# Reading the interface between a nanobody and an XRE family regulator

The starting design is a 120-residue nanobody (VHH) modelled against a largely helical patch of its target, a DNA-binding XRE family transcriptional regulator from Gammaproteobacteria.

Target sequence: MKGSEFYKLMKDNGYNQTTLAVRWGVVRQTIASMCKAEKVDPLYTDAIKAIAFEKQATQLMSVVNLFNSNSEKS

Starting nanobody: EVQLVESGGGLVQAGGSLRLSCAASGFTIEGSLTYWYRQAPGKEREWVAAIASPRLIRYADSVKGRFTISRDNSKNTVYLQMNSLKPEDTAVYYCNVRILDDDGTEHEYWGQGTQVTVSS

In silico complex, binder last:
Amino acid sequence: MKGSEFYKLMKDNGYNQTTLAVRWGVVRQTIASMCKAEKVDPLYTDAIKAIAFEKQATQLMSVVNLFNSNSEKS
Amino acid sequence: EVQLVESGGGLVQAGGSLRLSCAASGFTIEGSLTYWYRQAPGKEREWVAAIASPRLIRYADSVKGRFTISRDNSKNTVYLQMNSLKPEDTAVYYCNVRILDDDGTEHEYWGQGTQVTVSS
Repeated sequence: MKGSEFYKLMKDNGYNQTTLAVRWGVVRQTIASMCKAEKVDPLYTDAIKAIAFEKQATQLMSVVNLFNSNSEKS
Repeated sequence: EVQLVESGGGLVQAGGSLRLSCAASGFTIEGSLTYWYRQAPGKEREWVAAIASPRLIRYADSVKGRFTISRDNSKNTVYLQMNSLKPEDTAVYYCNVRILDDDGTEHEYWGQGTQVTVSS
């Protein structure tokens, strides 16, 4: 994954360099450097993909709960 | 000069424990990405564990629940605690550090390796 792709995935999942650095327990400069890298290390690319999956799973659960609530009332 | 020195290897009976150390000099281990790899005779080198921070740690499936990676920033050292050792864990264990510069350039360093032998 290129640093530009990593940056886009970070932003698309609601993080900036500061908030992602806090989540991962790293300094912000580490995230900034990743965004400039030709290739981001697989540890970080797997971690950002895990964030994207977590967000999708949360969104799906919210839709399921809304659908179940509507079904119970209908 | 960047140096990585592994220690703590040895001969141990199956079910035993060892603690490996990777002592770094010439840079600060905090803020770097550290891997432990291992290589058995006649096999490809495989990753074992990785630490970027206390909140960002990964393990290979073969060692999950038995091995623990940690870092002591005051000693500039990364550790691998190996419990419930099996003969299959017999290998040379290598410390690998990856340092990302402000411009996004990655630098990679390897230690010399430490032998771990697990007897049945």

Numbering runs sequentially along each chain, without an antibody numbering scheme. The binder's CDR1 lies by target D41, L43 and Y44. CDR2 stretches from target V22, W24 and G25 across to L43, Y44 and D46, while CDR3 reaches target Q29, S33, M34, K36 and D41.

The structures here are computed rather than measured, so every effect on binding is a prediction. Each variant is built on the best design so far, called the reference, and compared with it.

## 1. Is the R55G variant predicted to hold onto the target as well as before?

No, its predicted hold is far weaker. In the reference, CDR2 residue R55 hydrogen-bonds to the backbone of target V22 and rests against target W24. With glycine, the binder has no reliable modelled placement. Removing the side chain and making the loop more flexible may cost it an anchor. The starting design remains the reference.

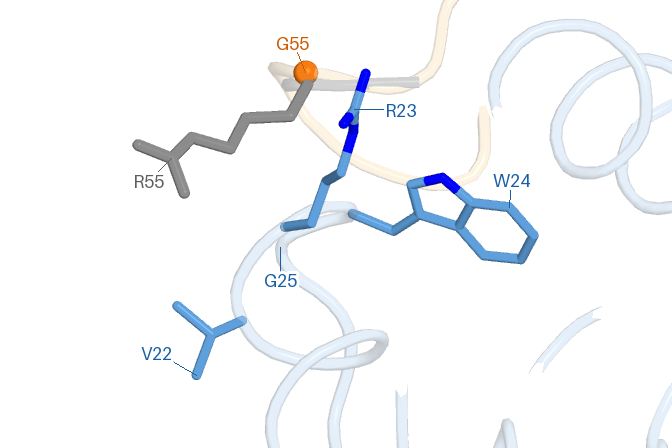
R55G laid onto the earlier design's pose near target V22, R23, W24 and G25, with the old side chain gray, the new residue orange and target residues blue. These views use one predicted model apiece and draw its polar contacts as dashes; the text follows the consensus of the predictions, so the two can differ.

## 2. After L33M, how well is this binder expected to bind?

Probably far less well. Binder L33, in CDR1, touches target D41, L43 and Y44, whereas the methionine variant cannot be placed with confidence. Both side chains are hydrophobic, so methionine's longer, unbranched shape may be what fits poorly. The edit is dropped.

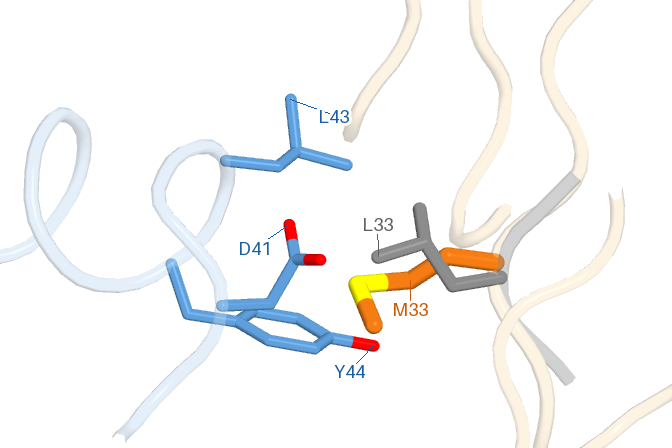
L33M with target D41, L43 and Y44.

## 3. Where does the A52M, L100F, D101N variant land in predicted binding?

Far below the reference. There, A52 in CDR2 touches target Y44, and in CDR3, L100 lies against target S33 and M34 while D101 makes a backbone hydrogen bond to S33. The variant's position on the target is uncertain. Methionine and phenylalanine add bulk that could crowd the interface, but no single edit can be blamed. None is kept.

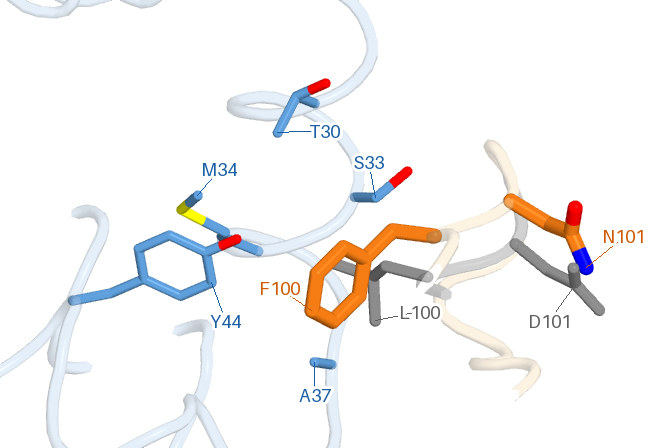
L100F and D101N with target T30, S33, M34, A37 and Y44.

## 4. Does the S53Y, L100I, G104N variant gain or lose predicted affinity?

It loses a great deal. Binder S53, in CDR2, hydrogen-bonds to the backbone of target W24 and sits against G25. In CDR3, L100 touches target S33 and M34, and G104 grazes S33 and K36 through E38. No dependable binding arrangement emerges after the edits. Tyrosine may be too large for a spot so near the target backbone, though the other edits could also matter. The reference stands.

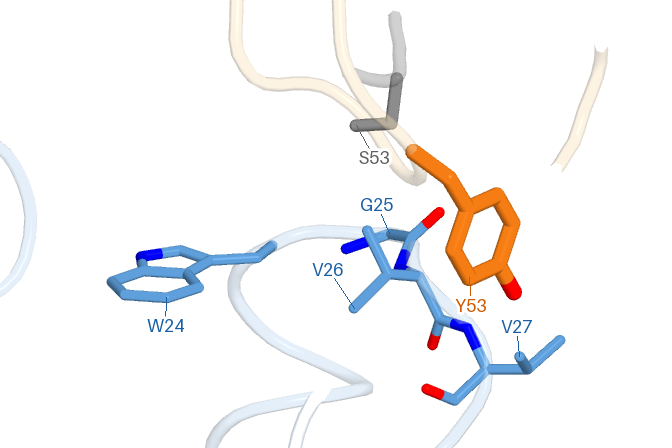
S53Y laid onto the earlier design's pose near target W24, G25, V26 and V27.

## 5. Would R98K be a step backward for this binder?

No, it is a predicted step forward. Binder R98, in CDR3, forms a salt bridge with target D41, and lysine keeps it. Either positive side chain complements the aspartate, so the contacts do not explain the gain. This variant becomes the reference.

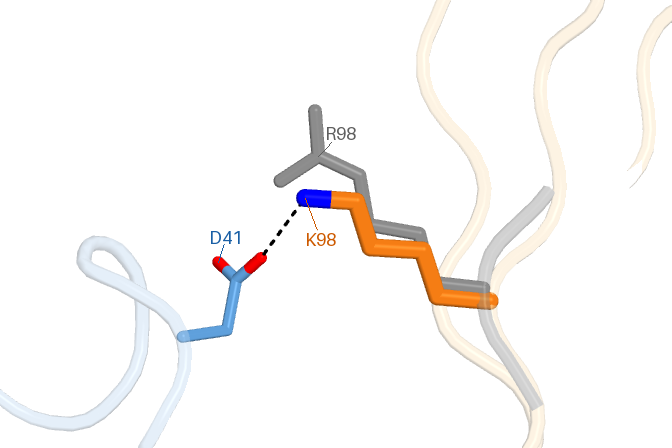
R98K with target D41.

## 6. How do L33D and E106F together change predicted affinity?

They raise it. In CDR1, L33 touches target D41, L43 and Y44; its replacement, D33, lies against Y44 and hydrogen-bonds to it. In CDR3, E106 holds a negative charge near the equally negative target D41, whereas F106 rests against target M34.

Neighbours adjust too. Binder Y35 gives up its hydrogen bond and contact with D41, now touching target P42 and L43 and hydrogen-bonding to the L43 backbone. Binder A52 loses contact with Y44. The new polar bonds and the exchange of repulsion for hydrophobic contact could all help, but the edits' shares cannot be separated. Both enter the reference.

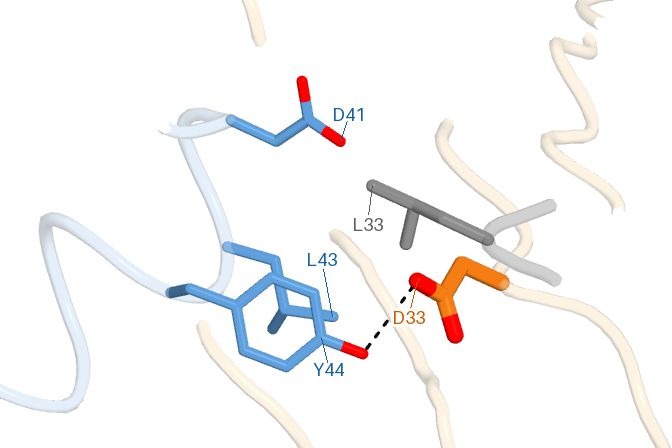
L33D with target D41, L43 and Y44.

## 7. Is the R55H, L56Y variant expected to grip the target as well as the reference?

No, its expected grip is much poorer. In CDR2, R55 bonds to the target V22 backbone and touches W24, while L56 nestles against target W24, L43 and Y44. The modelling finds no convincing placement for the variant. Histidine lacks arginine's reach, and tyrosine may overfill leucine's space; either could be responsible. Both edits are discarded.

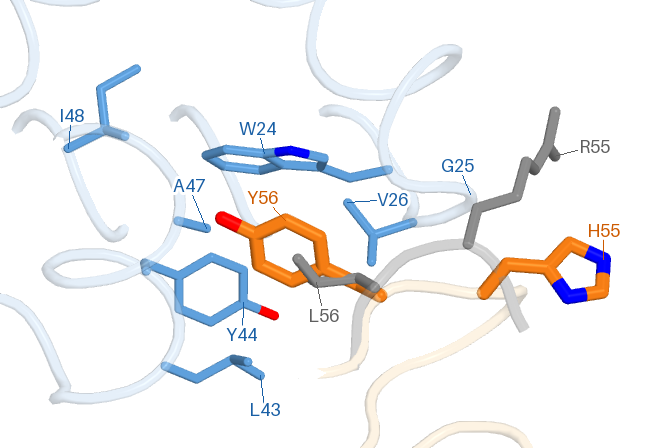
R55H and L56Y laid onto the earlier design's pose near target W24, G25, V26, L43, Y44, A47 and I48.

## 8. After D103G, how well is this binder predicted to bind?

Probably about as well as before. Binder D103, in CDR3, only brushes target Q29, and glycine makes no lasting contact. The aspartate apparently contributes little, and the reference is unchanged.

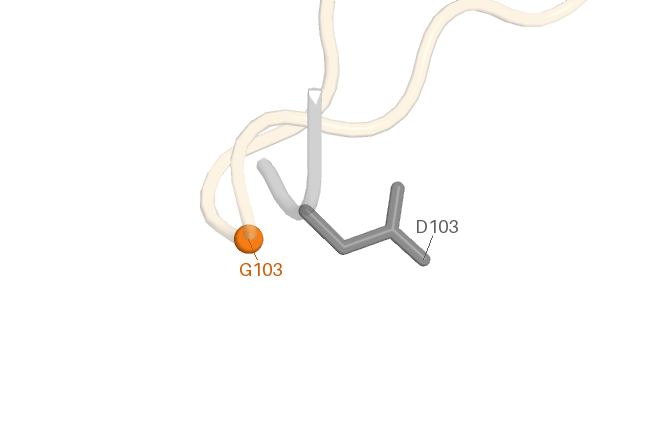
D103G, with no target residue close enough to be drawn.

## 9. Where does the D101A variant stand in predicted binding?

On par with the reference. By now, binder D101 in CDR3 no longer makes its original backbone hydrogen bond to target S33. Neither it nor alanine engages the target consistently, which may be why removing the charge matters so little. The edit is not adopted.

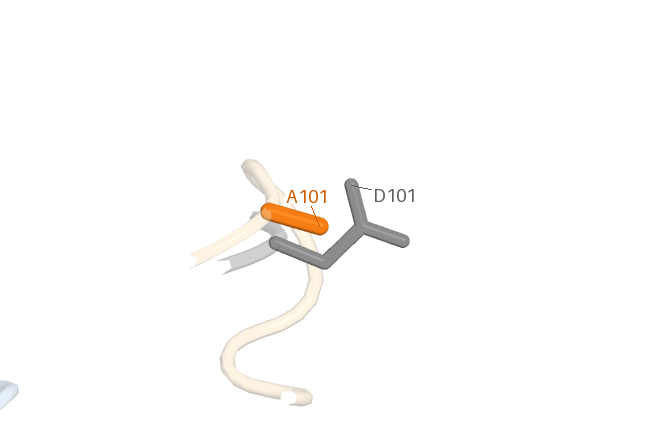
D101A, with no target residue near enough to show.

## 10. Does the P54E variant gain or lose predicted affinity?

Neither; predicted affinity is roughly conserved. Binder position 54 lies between the contacting CDR2 residues S53 and R55, yet neither proline nor glutamate maintains a contact there. The loop seems to tolerate losing the rigid ring and gaining a charge. The reference keeps P54.

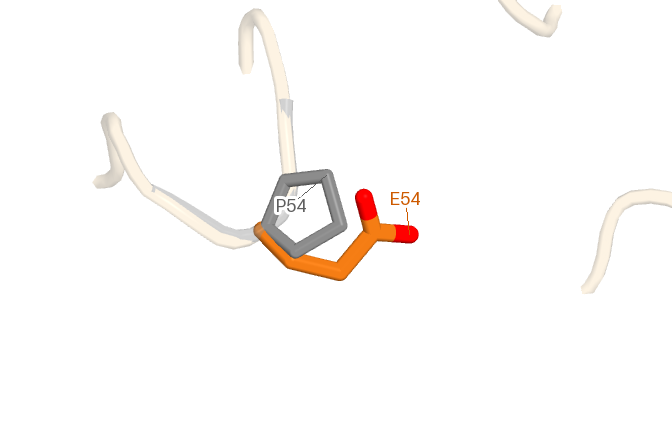
P54E, with no target residue within drawing range.

## 11. Would R55K with L56W be a step backward?

Yes, predicted binding worsens sharply. The reference has R55 against the target V22 backbone and W24, and L56 against target W24, L43 and Y44, but the variant has no trustworthy placement. Lysine keeps the charge without arginine's flat, hydrogen-bonding guanidinium group, and tryptophan is much bulkier than leucine. Either change could disrupt CDR2, and neither is kept.

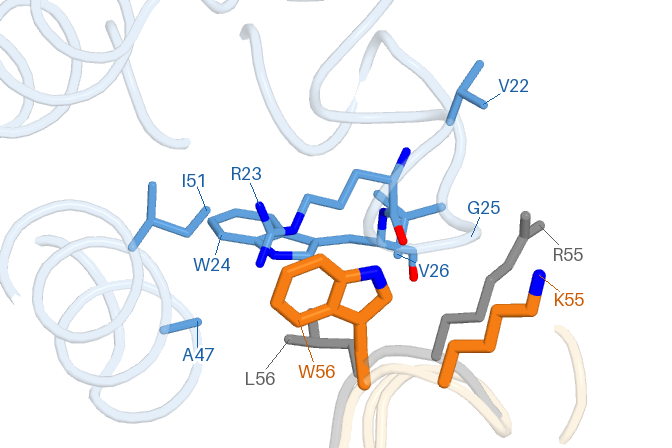
R55K and L56W laid onto the earlier design's pose near target V22, R23, W24, G25, V26, A47 and I51.

## 12. How does R55F change predicted affinity?

It lowers it greatly, and the binder's position becomes uncertain. Phenylalanine could in principle lie against target W24, as R55 does, but its side chain cannot hydrogen-bond to the V22 backbone. Together with R55G, this suggests that the position needs arginine's polar reach, which bulk cannot replace. R55 stays.

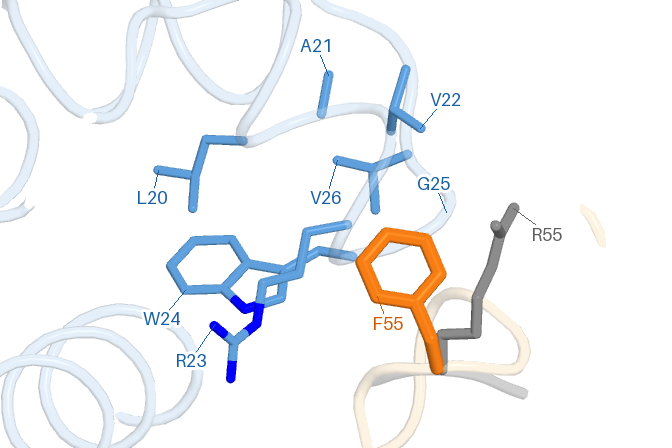
R55F laid onto the earlier design's pose near target L20 through V26.

## 13. Is the D102E variant predicted to hold on as well as before?

Yes, about as well. Binder D102, in CDR3, has by now lost its starting contacts with target Q29 and K36. The longer glutamate keeps the charge and just skims Q29, apparently too lightly to matter. The reference stays as it is.

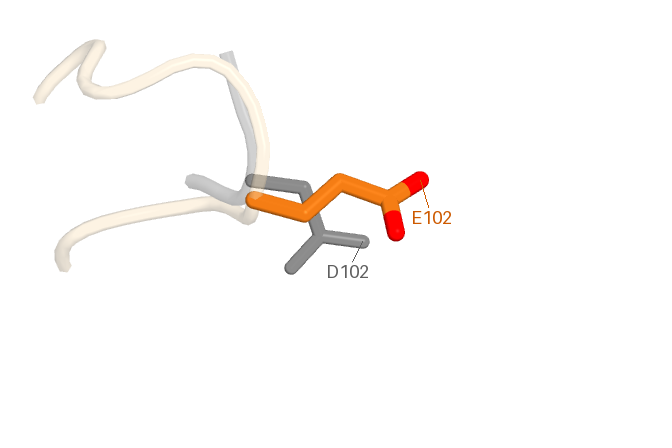
D102E, with no target residue close enough to appear.

## 14. After K98R, D101T and D103G, how well is this binder expected to bind?

Probably better than before. All three edits are in CDR3. R98, like K98, touches target D41 and forms a salt bridge with it. Position 101 has no persistent contact before or after, and G103 gives up a faint one with target Q29. Binder D33 also now sits near D41, a pairing of like charges.

These contacts do not account for the gain. Lysine was favored at 98 in an earlier setting, and D103G alone made little difference, so the effect may depend on context. All three edits pass into the new reference.

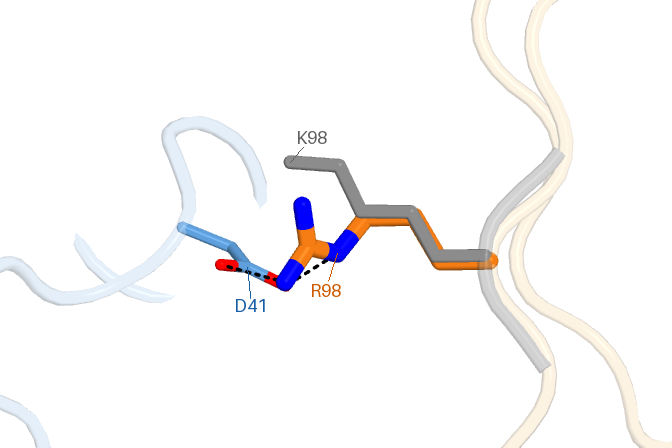
K98R with target D41.

## 15. Where does the L56F, L100V variant land in predicted binding?

Far below the reference. There, L56 in CDR2 fits against target W24, L43 and Y44, and L100 in CDR3 now touches target Q29. The variant cannot be positioned reliably. Phenylalanine may crowd the first site, or the shorter valine may fall short at the second. Both leucines are retained.

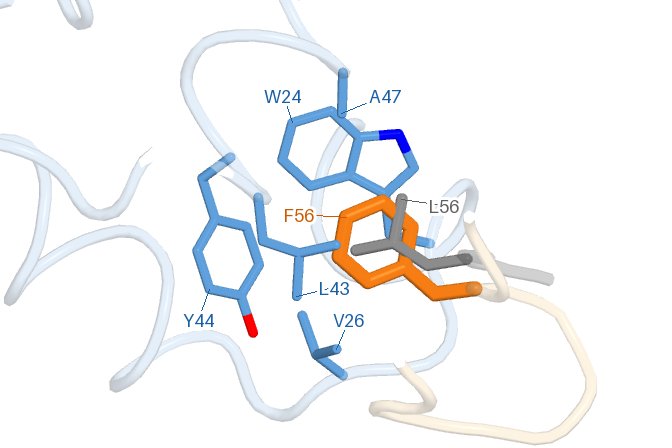
L56F with target W24, V26, L43, Y44 and A47.

## 16. Does the L56V variant gain or lose predicted affinity?

It loses heavily, with no credible placement on the target. Valine is hydrophobic but shorter than leucine and branched nearer the backbone, so it may fail to span target W24, L43 and Y44. The larger aromatic replacements also fared badly, though always alongside other edits. A close shape match to leucine seems the likeliest requirement, and L56 stays.

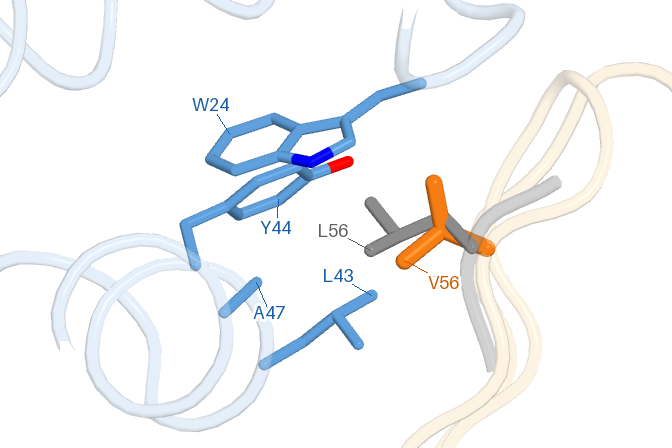
L56V laid onto the earlier design's pose near target W24, L43, Y44 and A47.

## What does this target want from a binder?

The best design overall is variant 14, which has a confidently modelled interface and is predicted to bind far better than the start. Its net edits are L33D, D101T, D103G and E106F, with position 98 back at arginine.

Final nanobody: EVQLVESGGGLVQAGGSLRLSCAASGFTIEGSDTYWYRQAPGKEREWVAAIASPRLIRYADSVKGRFTISRDNSKNTVYLQMNSLKPEDTAVYYCNVRILTDGGTFHEYWGQGTQVTVSS

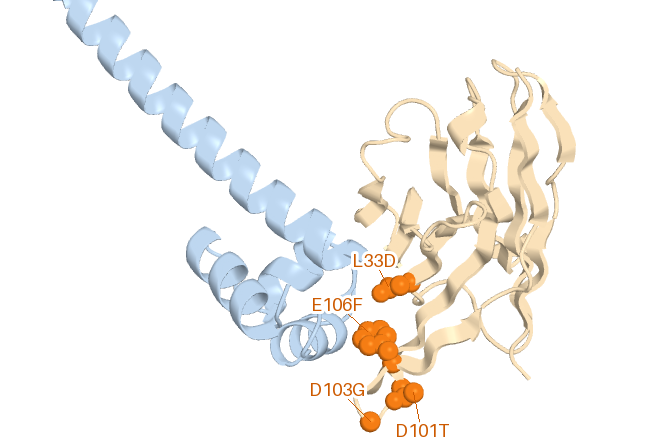
The final complex, with the target pale blue, the binder pale orange and side chains that differ from the start as orange spheres.

The predictions favor keeping the binder's CDR2 contacts: small, polar S53 at the target W24 backbone, R55 reaching the V22 backbone, and L56 against W24, L43 and Y44. Binder R58 also forms a salt bridge with target D46, while Y35, W47 and A50 cover the patch around target P42 and L43, though these binder residues are untested.

The predictions also favor a positive side chain at binder 98 facing target D41, and the combination of D33 hydrogen-bonding to target Y44 with hydrophobic F106 against target T30 and M34. Leucine remains the safest choice at binder 100, although it is never changed alone. Binder positions 54 and 101 through 103 tolerate the substitutions tried.

The changes to avoid, on these predictions, are replacing R55, shortening or enlarging L56, and putting methionine at 33. Added bulk at 52 or 53 is suspect too, but that evidence comes only from combined edits.